Biochemist: How does a nanobody grip a surface where greasy, aromatic side chains lie among polar ones? It has to cover the first kind without burying the second unpaired. The target is a nucleotidyltransferase domain-containing protein from Chloroflexota.

Target sequence: MSKATTAALQEVKQALIDLYGVRFNQLVLYGSYARGAATAASDVDLMVVLNDDVNPATEIERLNSTVSDICLRHDLLISTFPVSLVWFEQQRSPLFLNIRREGVPL

Starting nanobody: EVQLVESGGGLVQPGGSLRLSCAASGRTFSIFGVGWFRQAPGQEREFVALIFSYSRLIDYSDSAKGRFTISRDNAKNTVYLQMNSLKPEDTGVYFCAAQTPSTPSYEYWGQGTQVTVSS

Here is the predicted structure of the unmutated complex.
Amino acid sequence: MSKATTAALQEVKQALIDLYGVRFNQLVLYGSYARGAATAASDVDLMVVLNDDVNPATEIERLNSTVSDICLRHDLLISTFPVSLVWFEQQRSPLFLNIRREGVPL
Amino acid sequence: EVQLVESGGGLVQPGGSLRLSCAASGRTFSIFGVGWFRQAPGQEREFVALIFSYSRLIDYSDSAKGRFTISRDNAKNTVYLQMNSLKPEDTGVYFCAAQTPSTPSYEYWGQGTQVTVSS
């Protein structure tokens, strides 16, 4: 992952810490970027783990508002998926098992 | 509450295709994800595929990868399972089930639709 992409993701993390405060648990990189298989057309896939309950519509709107400027300035496609810590720890689908095993905490 | 109704099952020859539909009604804004499961007689219900309402994330079982495609039409509150290259071992009752944001448990289930793959 490039130095520029790494810097952009640290900027995203800081923005989410500022936005969520004590609700923020962690930001996890997954998908092709985490596997080292990303292309120029790939989204940067981020799981936003929050300590409390998630209202998906509300959280998606806040996330999109917060990260859109960063995406534009860094010419990146960033895809966010908000989940509660309970959801993150307890979801047993193959995708979530892989994320917990191979995801990269940022 | 949420009600789920499956349709599209039937009898098909090996190698054939079917498209299953899962129509949701009621408090559909509370749906976080819709999964497909299947159950053969005498077997435990097994996971097939999962699509999320607020993300482009899609998850497949190993047996479904490459042959099945899950998709959604938000305007119709409907999730689809396109099943290609069907095999006799795909025979079973297919259920859709919905998760809410509260837990990853599937709180709502449809009645099931029978898929039979036989020559």

Structural biologist: The structures here are computed, and every verdict on binding is inferred from them, with nothing measured. Numbering runs sequentially along each chain, without an antibody scheme. Each mutant is built on the best design so far and compared with it.

Biochemist: What happens with F to I at position 32 and Y to R at position 54?

Structural biologist: That mutant is predicted to bind far worse. In CDR1, binder F32 packs against target P56, F81, V83 and W87, while Y54 in CDR2 covers target P56, A57 and I60. The mutant has no reliable placement, plausibly because it trades two rings for a smaller side chain and a charge beside nonpolar surface.

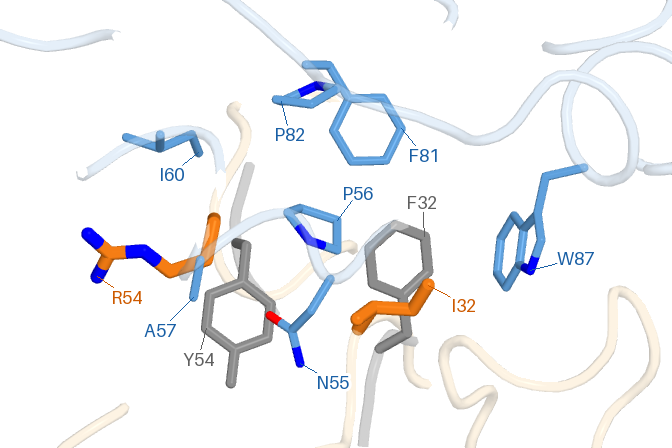
F to I at 32 and Y to R at 54 near target P56, I60, F81 and W87, with old side chains gray, new ones orange and the target blue. In every panel, a dashed line is a polar contact in that particular model; the text goes by what most predictions agree on, which may be fewer bonds.

Biochemist: And F to L at position 32, T to V at 103 and P to H at 104?

Structural biologist: Predicted binding is far worse, with no dependable pose. In CDR3, the backbone of T103 hydrogen-bonds to target W87, and P104 rests on target W87, Q90 and Q91. Leucine at 32 stays hydrophobic but lacks the flat ring, though the loop mutations could matter as much.

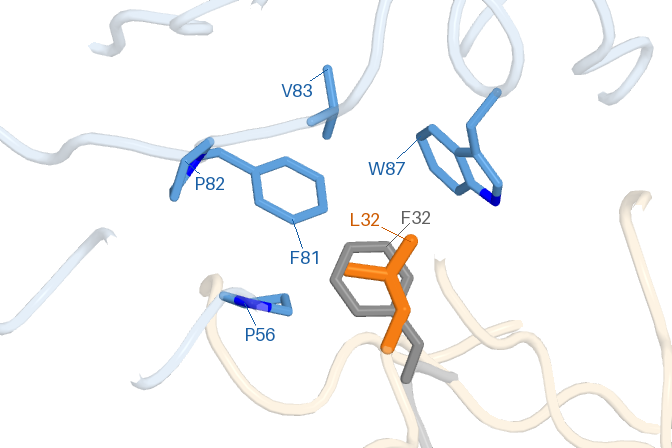
F to L at 32, beside target P56, F81, V83 and W87.

Biochemist: How about Q to H at position 99 with P to E at 104?

Structural biologist: The pair is predicted to bind far worse. Both original residues lean on target W87, and glutamate might put an unpaired charge against that ring. The mutant's position is too uncertain to tell.

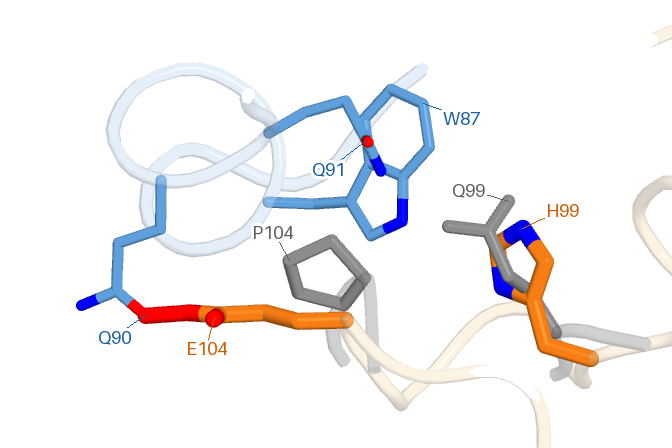
Q to H at 99 and P to E at 104, near target W87, Q90 and Q91.

Biochemist: Take F to L at position 32, Y to F at 54 and P to I at 101.

Structural biologist: This is predicted to bind worse, though by less than the earlier mutants. All three original residues touch target P56. The replacements are nonpolar, yet no convincing pose emerges, which suggests that shape matters as well as greasiness.

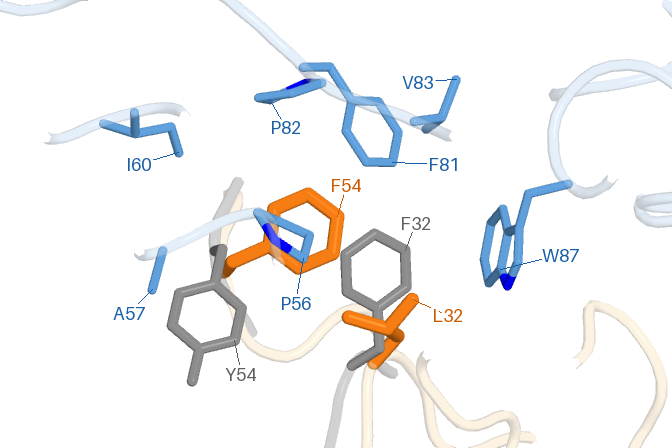
F to L at 32 and Y to F at 54, around target P56, I60, F81 and W87.

Biochemist: What of D to T at position 59 and P to I at 104?

Structural biologist: Far worse binding is predicted. Binder D59, in CDR2, hydrogen-bonds to target S93 and the backbone of L95, and packs against P94. Threonine may not replace a carboxylate there, but the pose is unresolved and position 104 changes too.

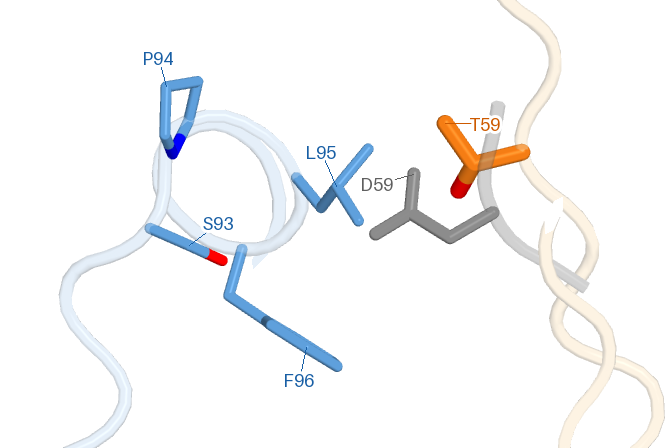
D to T at 59, beside target S93, P94 and L95.

Biochemist: Suppose we take S to R at position 102 and P to G at 104.

Structural biologist: That mutant is predicted to bind better and becomes the best design so far. Binder S102 only grazes target W87, whereas arginine forms a salt bridge with target D53. Glycine exchanges proline's packing for a backbone hydrogen bond to target Q90, perhaps by freeing the loop. Framework F47 also gains contact with target S93, and Q99 a hydrogen bond to target W87. Both mutations carry forward, and their contributions can't be separated.

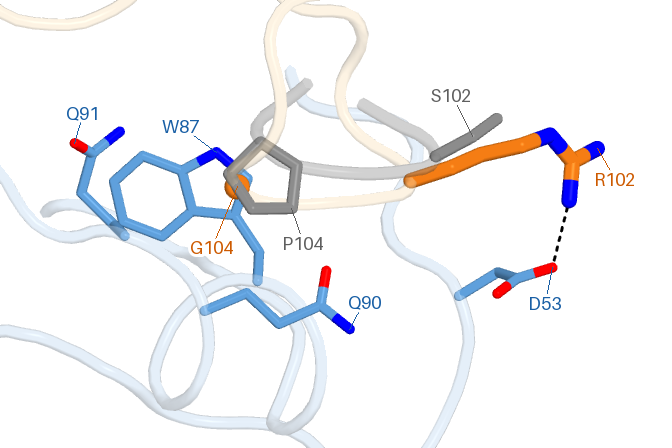
S to R at 102 and P to G at 104, with target D53, W87, Q90 and Q91.

Biochemist: What about Y to G at position 54 and D to E at 59?

Structural biologist: Together they are predicted to bind far worse, without a trustworthy pose. Glycine removes the ring covering target P56, A57 and I60. Glutamate keeps the charge, but its extra carbon may overshoot target S93 and L95.

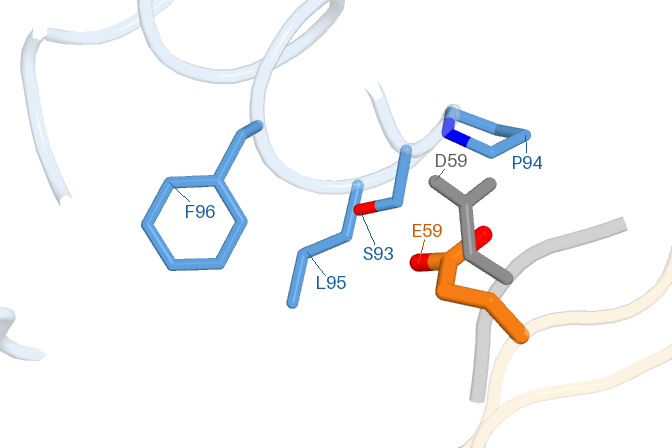
D to E at 59, near target S93, P94 and L95.

Biochemist: And Y to T at position 54, S to Y at 55 and R to Q at 102?

Structural biologist: The prediction is far worse binding, and the placement is unclear. Threonine offers less surface than Y54, tyrosine may crowd target F81 where little S55 fits, and neutral glutamine cannot make the salt bridge to target D53.

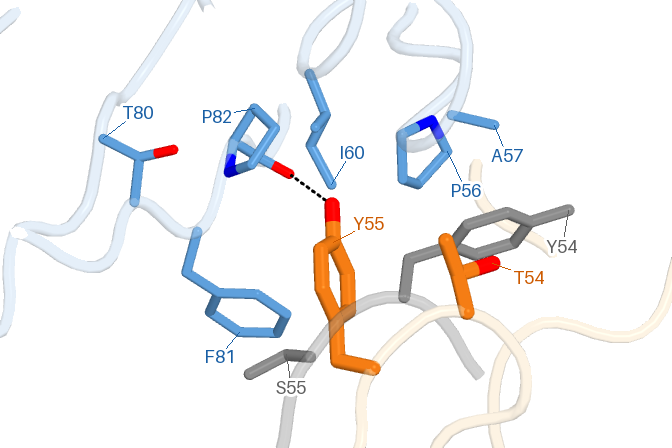
Y to T at 54 and S to Y at 55, near target P56, I60 and F81.

Biochemist: How do S to T at position 53 and E to L at 107 fare?

Structural biologist: They are predicted to bind better, and both stay in the best design so far. Neither position, one in CDR2 and one in CDR3, touches the target steadily before or after. Contacts don't explain this gain, and an effect on loop shape is only a guess.

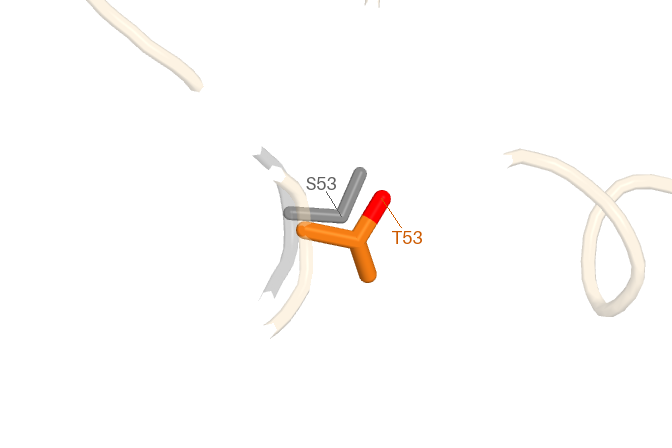
S to T at 53, with no target residue close enough to draw.

Biochemist: Consider L to H at position 57, D to G at 59 and T to N at 100.

Structural biologist: That combination is predicted to bind far worse, and finds no settled pose. Binder L57 sits against target Y30, F81 and L95, a largely nonpolar patch that may suit histidine poorly. Glycine deletes the carboxylate at 59, while T100 only brushes target W87 to begin with.

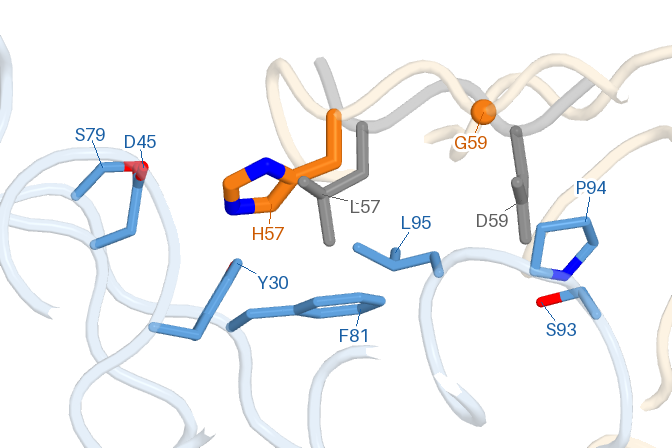
L to H at 57 and D to G at 59, near target Y30, F81, S93 and L95.

Biochemist: What comes of Y to I at position 54 with G to Y at 104?

Structural biologist: Binding is predicted to be far worse, with the pose in doubt. Isoleucine may not cover target P56, A57 and I60 as tyrosine does. A large ring at 104 could also disturb the backbone bond to target Q90.

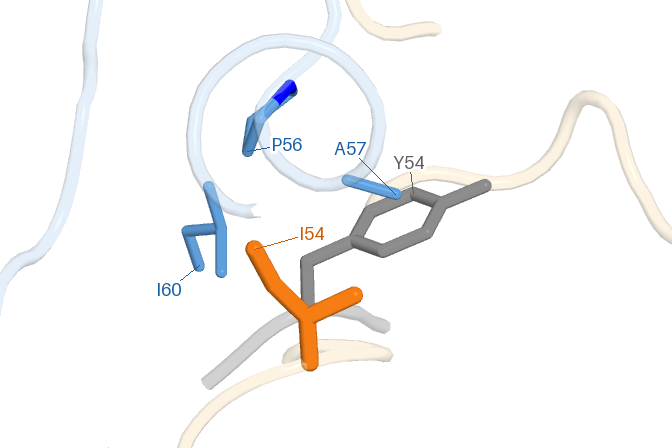
Y to I at 54, beside target P56, A57 and I60.

Biochemist: And F to A at position 52 with Y to W at 54?

Structural biologist: This mutant is predicted to bind far worse and cannot be placed with confidence. Binder F52, in CDR2, meets target F81, W87 and F96, so alanine probably leaves a hole in an aromatic cluster. That prevents a fair verdict on tryptophan.

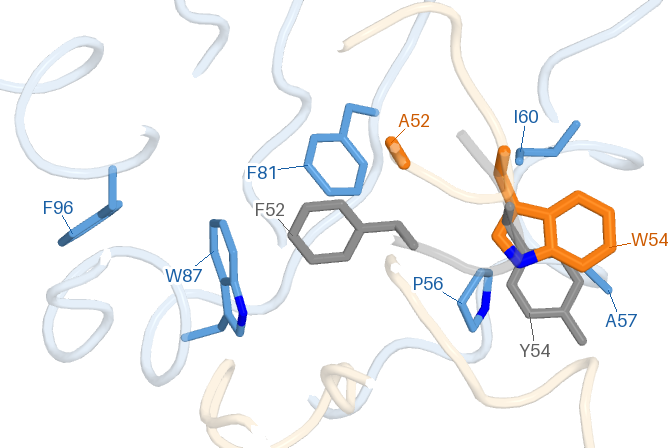
F to A at 52 and Y to W at 54, among target P56, I60, F81, W87 and F96.

Biochemist: What about Q to E at position 99 and P to S at 101?

Structural biologist: Far worse binding is expected, with no firm pose. Binder Q99 now hydrogen-bonds to target Q91, and glutamate has a similar shape but lacks the amide's donor group. Serine gives up the rigid ring that rests on target P56.

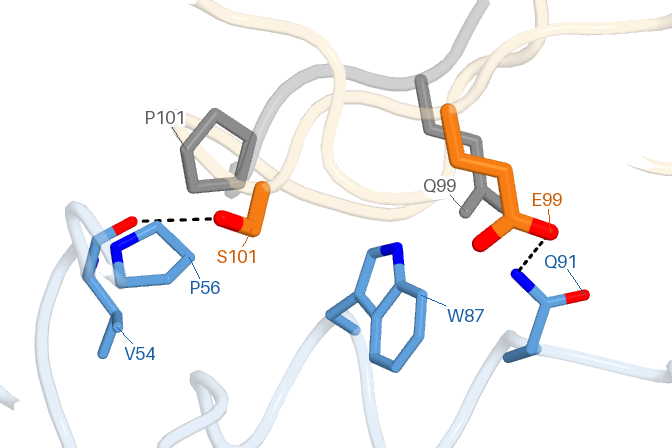
Q to E at 99 and P to S at 101, near target P56, W87 and Q91.

Biochemist: Take P to T at position 101, R to I at 102 and G to A at 104.

Structural biologist: It is predicted to bind far worse, though this time there are contacts to read. Threonine still touches target P56, and alanine keeps the backbone bond to target Q90 while packing against W87, Q90 and Q91. Isoleucine, however, loses the salt bridge to target D53 and just skims V86, and binder Y54 loses target A57. The missing charge pair is a plausible cause, but it isn't isolated.

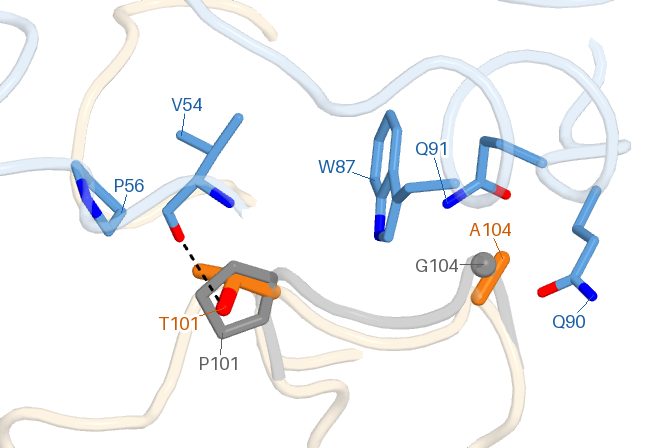
P to T at 101 and G to A at 104, with target P56, W87, Q90 and Q91.

Biochemist: How about I to V at position 58 and Y to R at 106?

Structural biologist: The pair is predicted to bind far worse, with no credible pose. Binder I58 hardly reaches target L95, and Y106 hardly reaches target Q91, so contacts say little about why. These residues may support their loops.

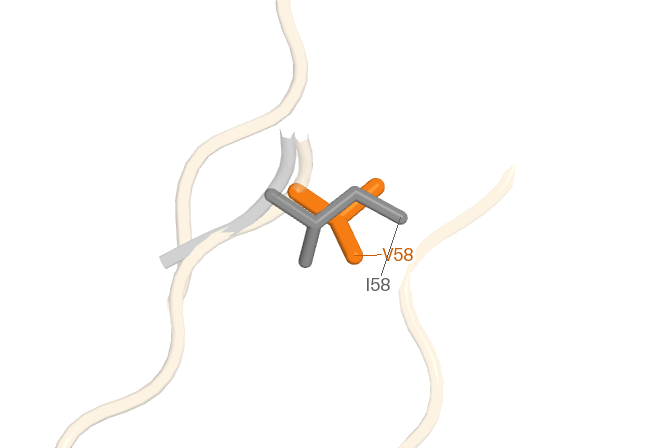
I to V at 58, with no target residue near enough to show.

Biochemist: And Y to I at position 54, D to E at 59 and T to V at 100?

Structural biologist: Predicted binding is far worse, and the pose is uncertain. Valine replaces a residue only lightly touching target W87. The other mutations alter the packing on target P56 and the bonds to S93 and L95, and both appear in earlier losing mutants, though never alone.

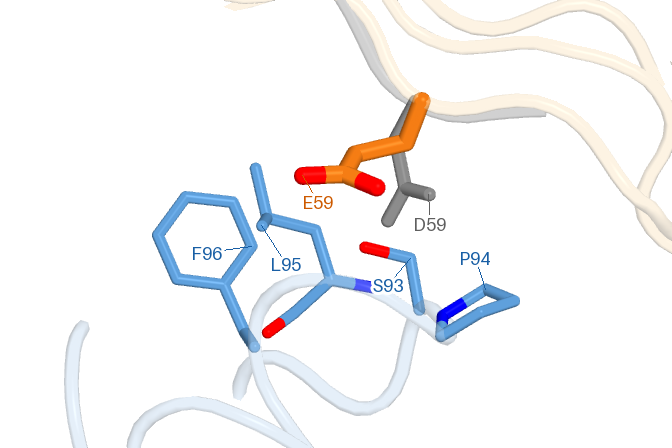
D to E at 59, laid onto the earlier design's pose beside target S93, P94 and L95.

Biochemist: What of T to Q at position 103 and G to N at 104?

Structural biologist: These are predicted to bind far worse. Both original residues hydrogen-bond to target Q90, G104 through its backbone. Amides can make such bonds too, but no clear pose results, so the loop's geometry may matter more than polarity alone.

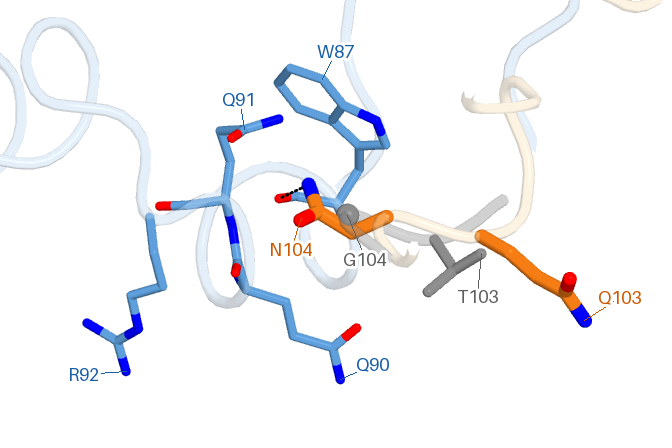
T to Q at 103 and G to N at 104, near target W87, Q90 and Q91.

Biochemist: Suppose it is D to L at position 59 and G to V at 104.

Structural biologist: Far worse binding is the prediction, with no secure placement. Leucine resembles aspartate in outline but cannot hydrogen-bond to target S93 or L95. Branched valine may restrict the backbone that meets target Q90.

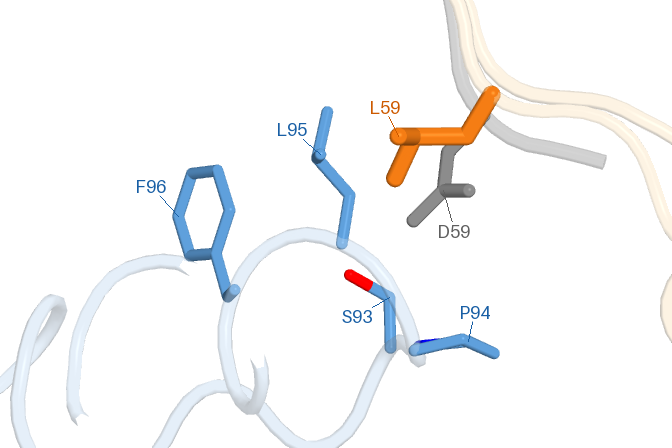
D to L at 59, beside target S93, P94 and L95.

Biochemist: And F to S at position 29, R to D at 56 and S to L at 105?

Structural biologist: That mutant is predicted to bind better, and all three mutations carry forward. In CDR3, leucine packs against target Q90, which serine only grazes. Position 29, in CDR1, has no steady contact either way. Binder R56 gives up its salt bridge to target D43, and aspartate finds no lasting partner, so that bridge appears dispensable. The new packing may help, but no mutation can claim the gain alone.

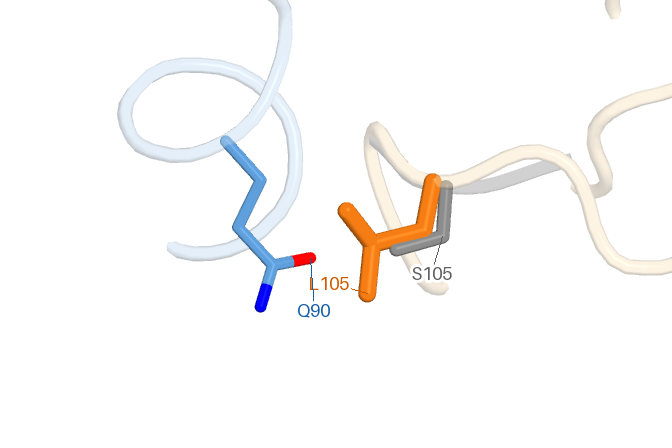
S to L at 105, beside target Q90.

Biochemist: Which design comes out best overall?

Structural biologist: That one. It carries S29, T53, D56, R102, G104, L105 and L107, has a confidently modelled interface, and is predicted to bind far better than the start.

Final sequence: EVQLVESGGGLVQPGGSLRLSCAASGRTSSIFGVGWFRQAPGQEREFVALIFTYSDLIDYSDSAKGRFTISRDNAKNTVYLQMNSLKPEDTGVYFCAAQTPRTGLYLYWGQGTQVTVSS

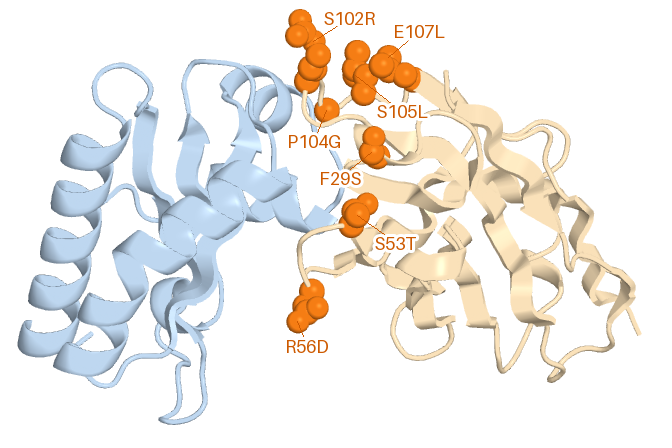
The whole final complex, with the target pale blue, the binder pale orange and side chains that differ from the start as orange spheres.

Biochemist: So what does this target want from a binder?

Structural biologist: The predictions favor a close-fitting hydrophobic core. Binder F32 and F52 set rings against target F81 and W87, Y54 covers target P56, A57 and I60, and L57 meets target F81, L95 and F96. Small S55 fits beside target F81, P101 rests on target P56, and F47 on target S93 and P94.

Around that core they favor matched polar partners: binder D59 for target S93 and the L95 backbone, R102 for target D53, and Q99 for target Q91. Binder T103 and G104 hydrogen-bond to target Q90, with L105 packing against it.

They disfavor removing the core rings, changing the length or charge of D59, losing R102, or putting a side chain back at 104. Even lightly touching I58 and Y106 merit care. Since every mutant combines mutations, these are patterns across the predictions, and no single position is tested alone.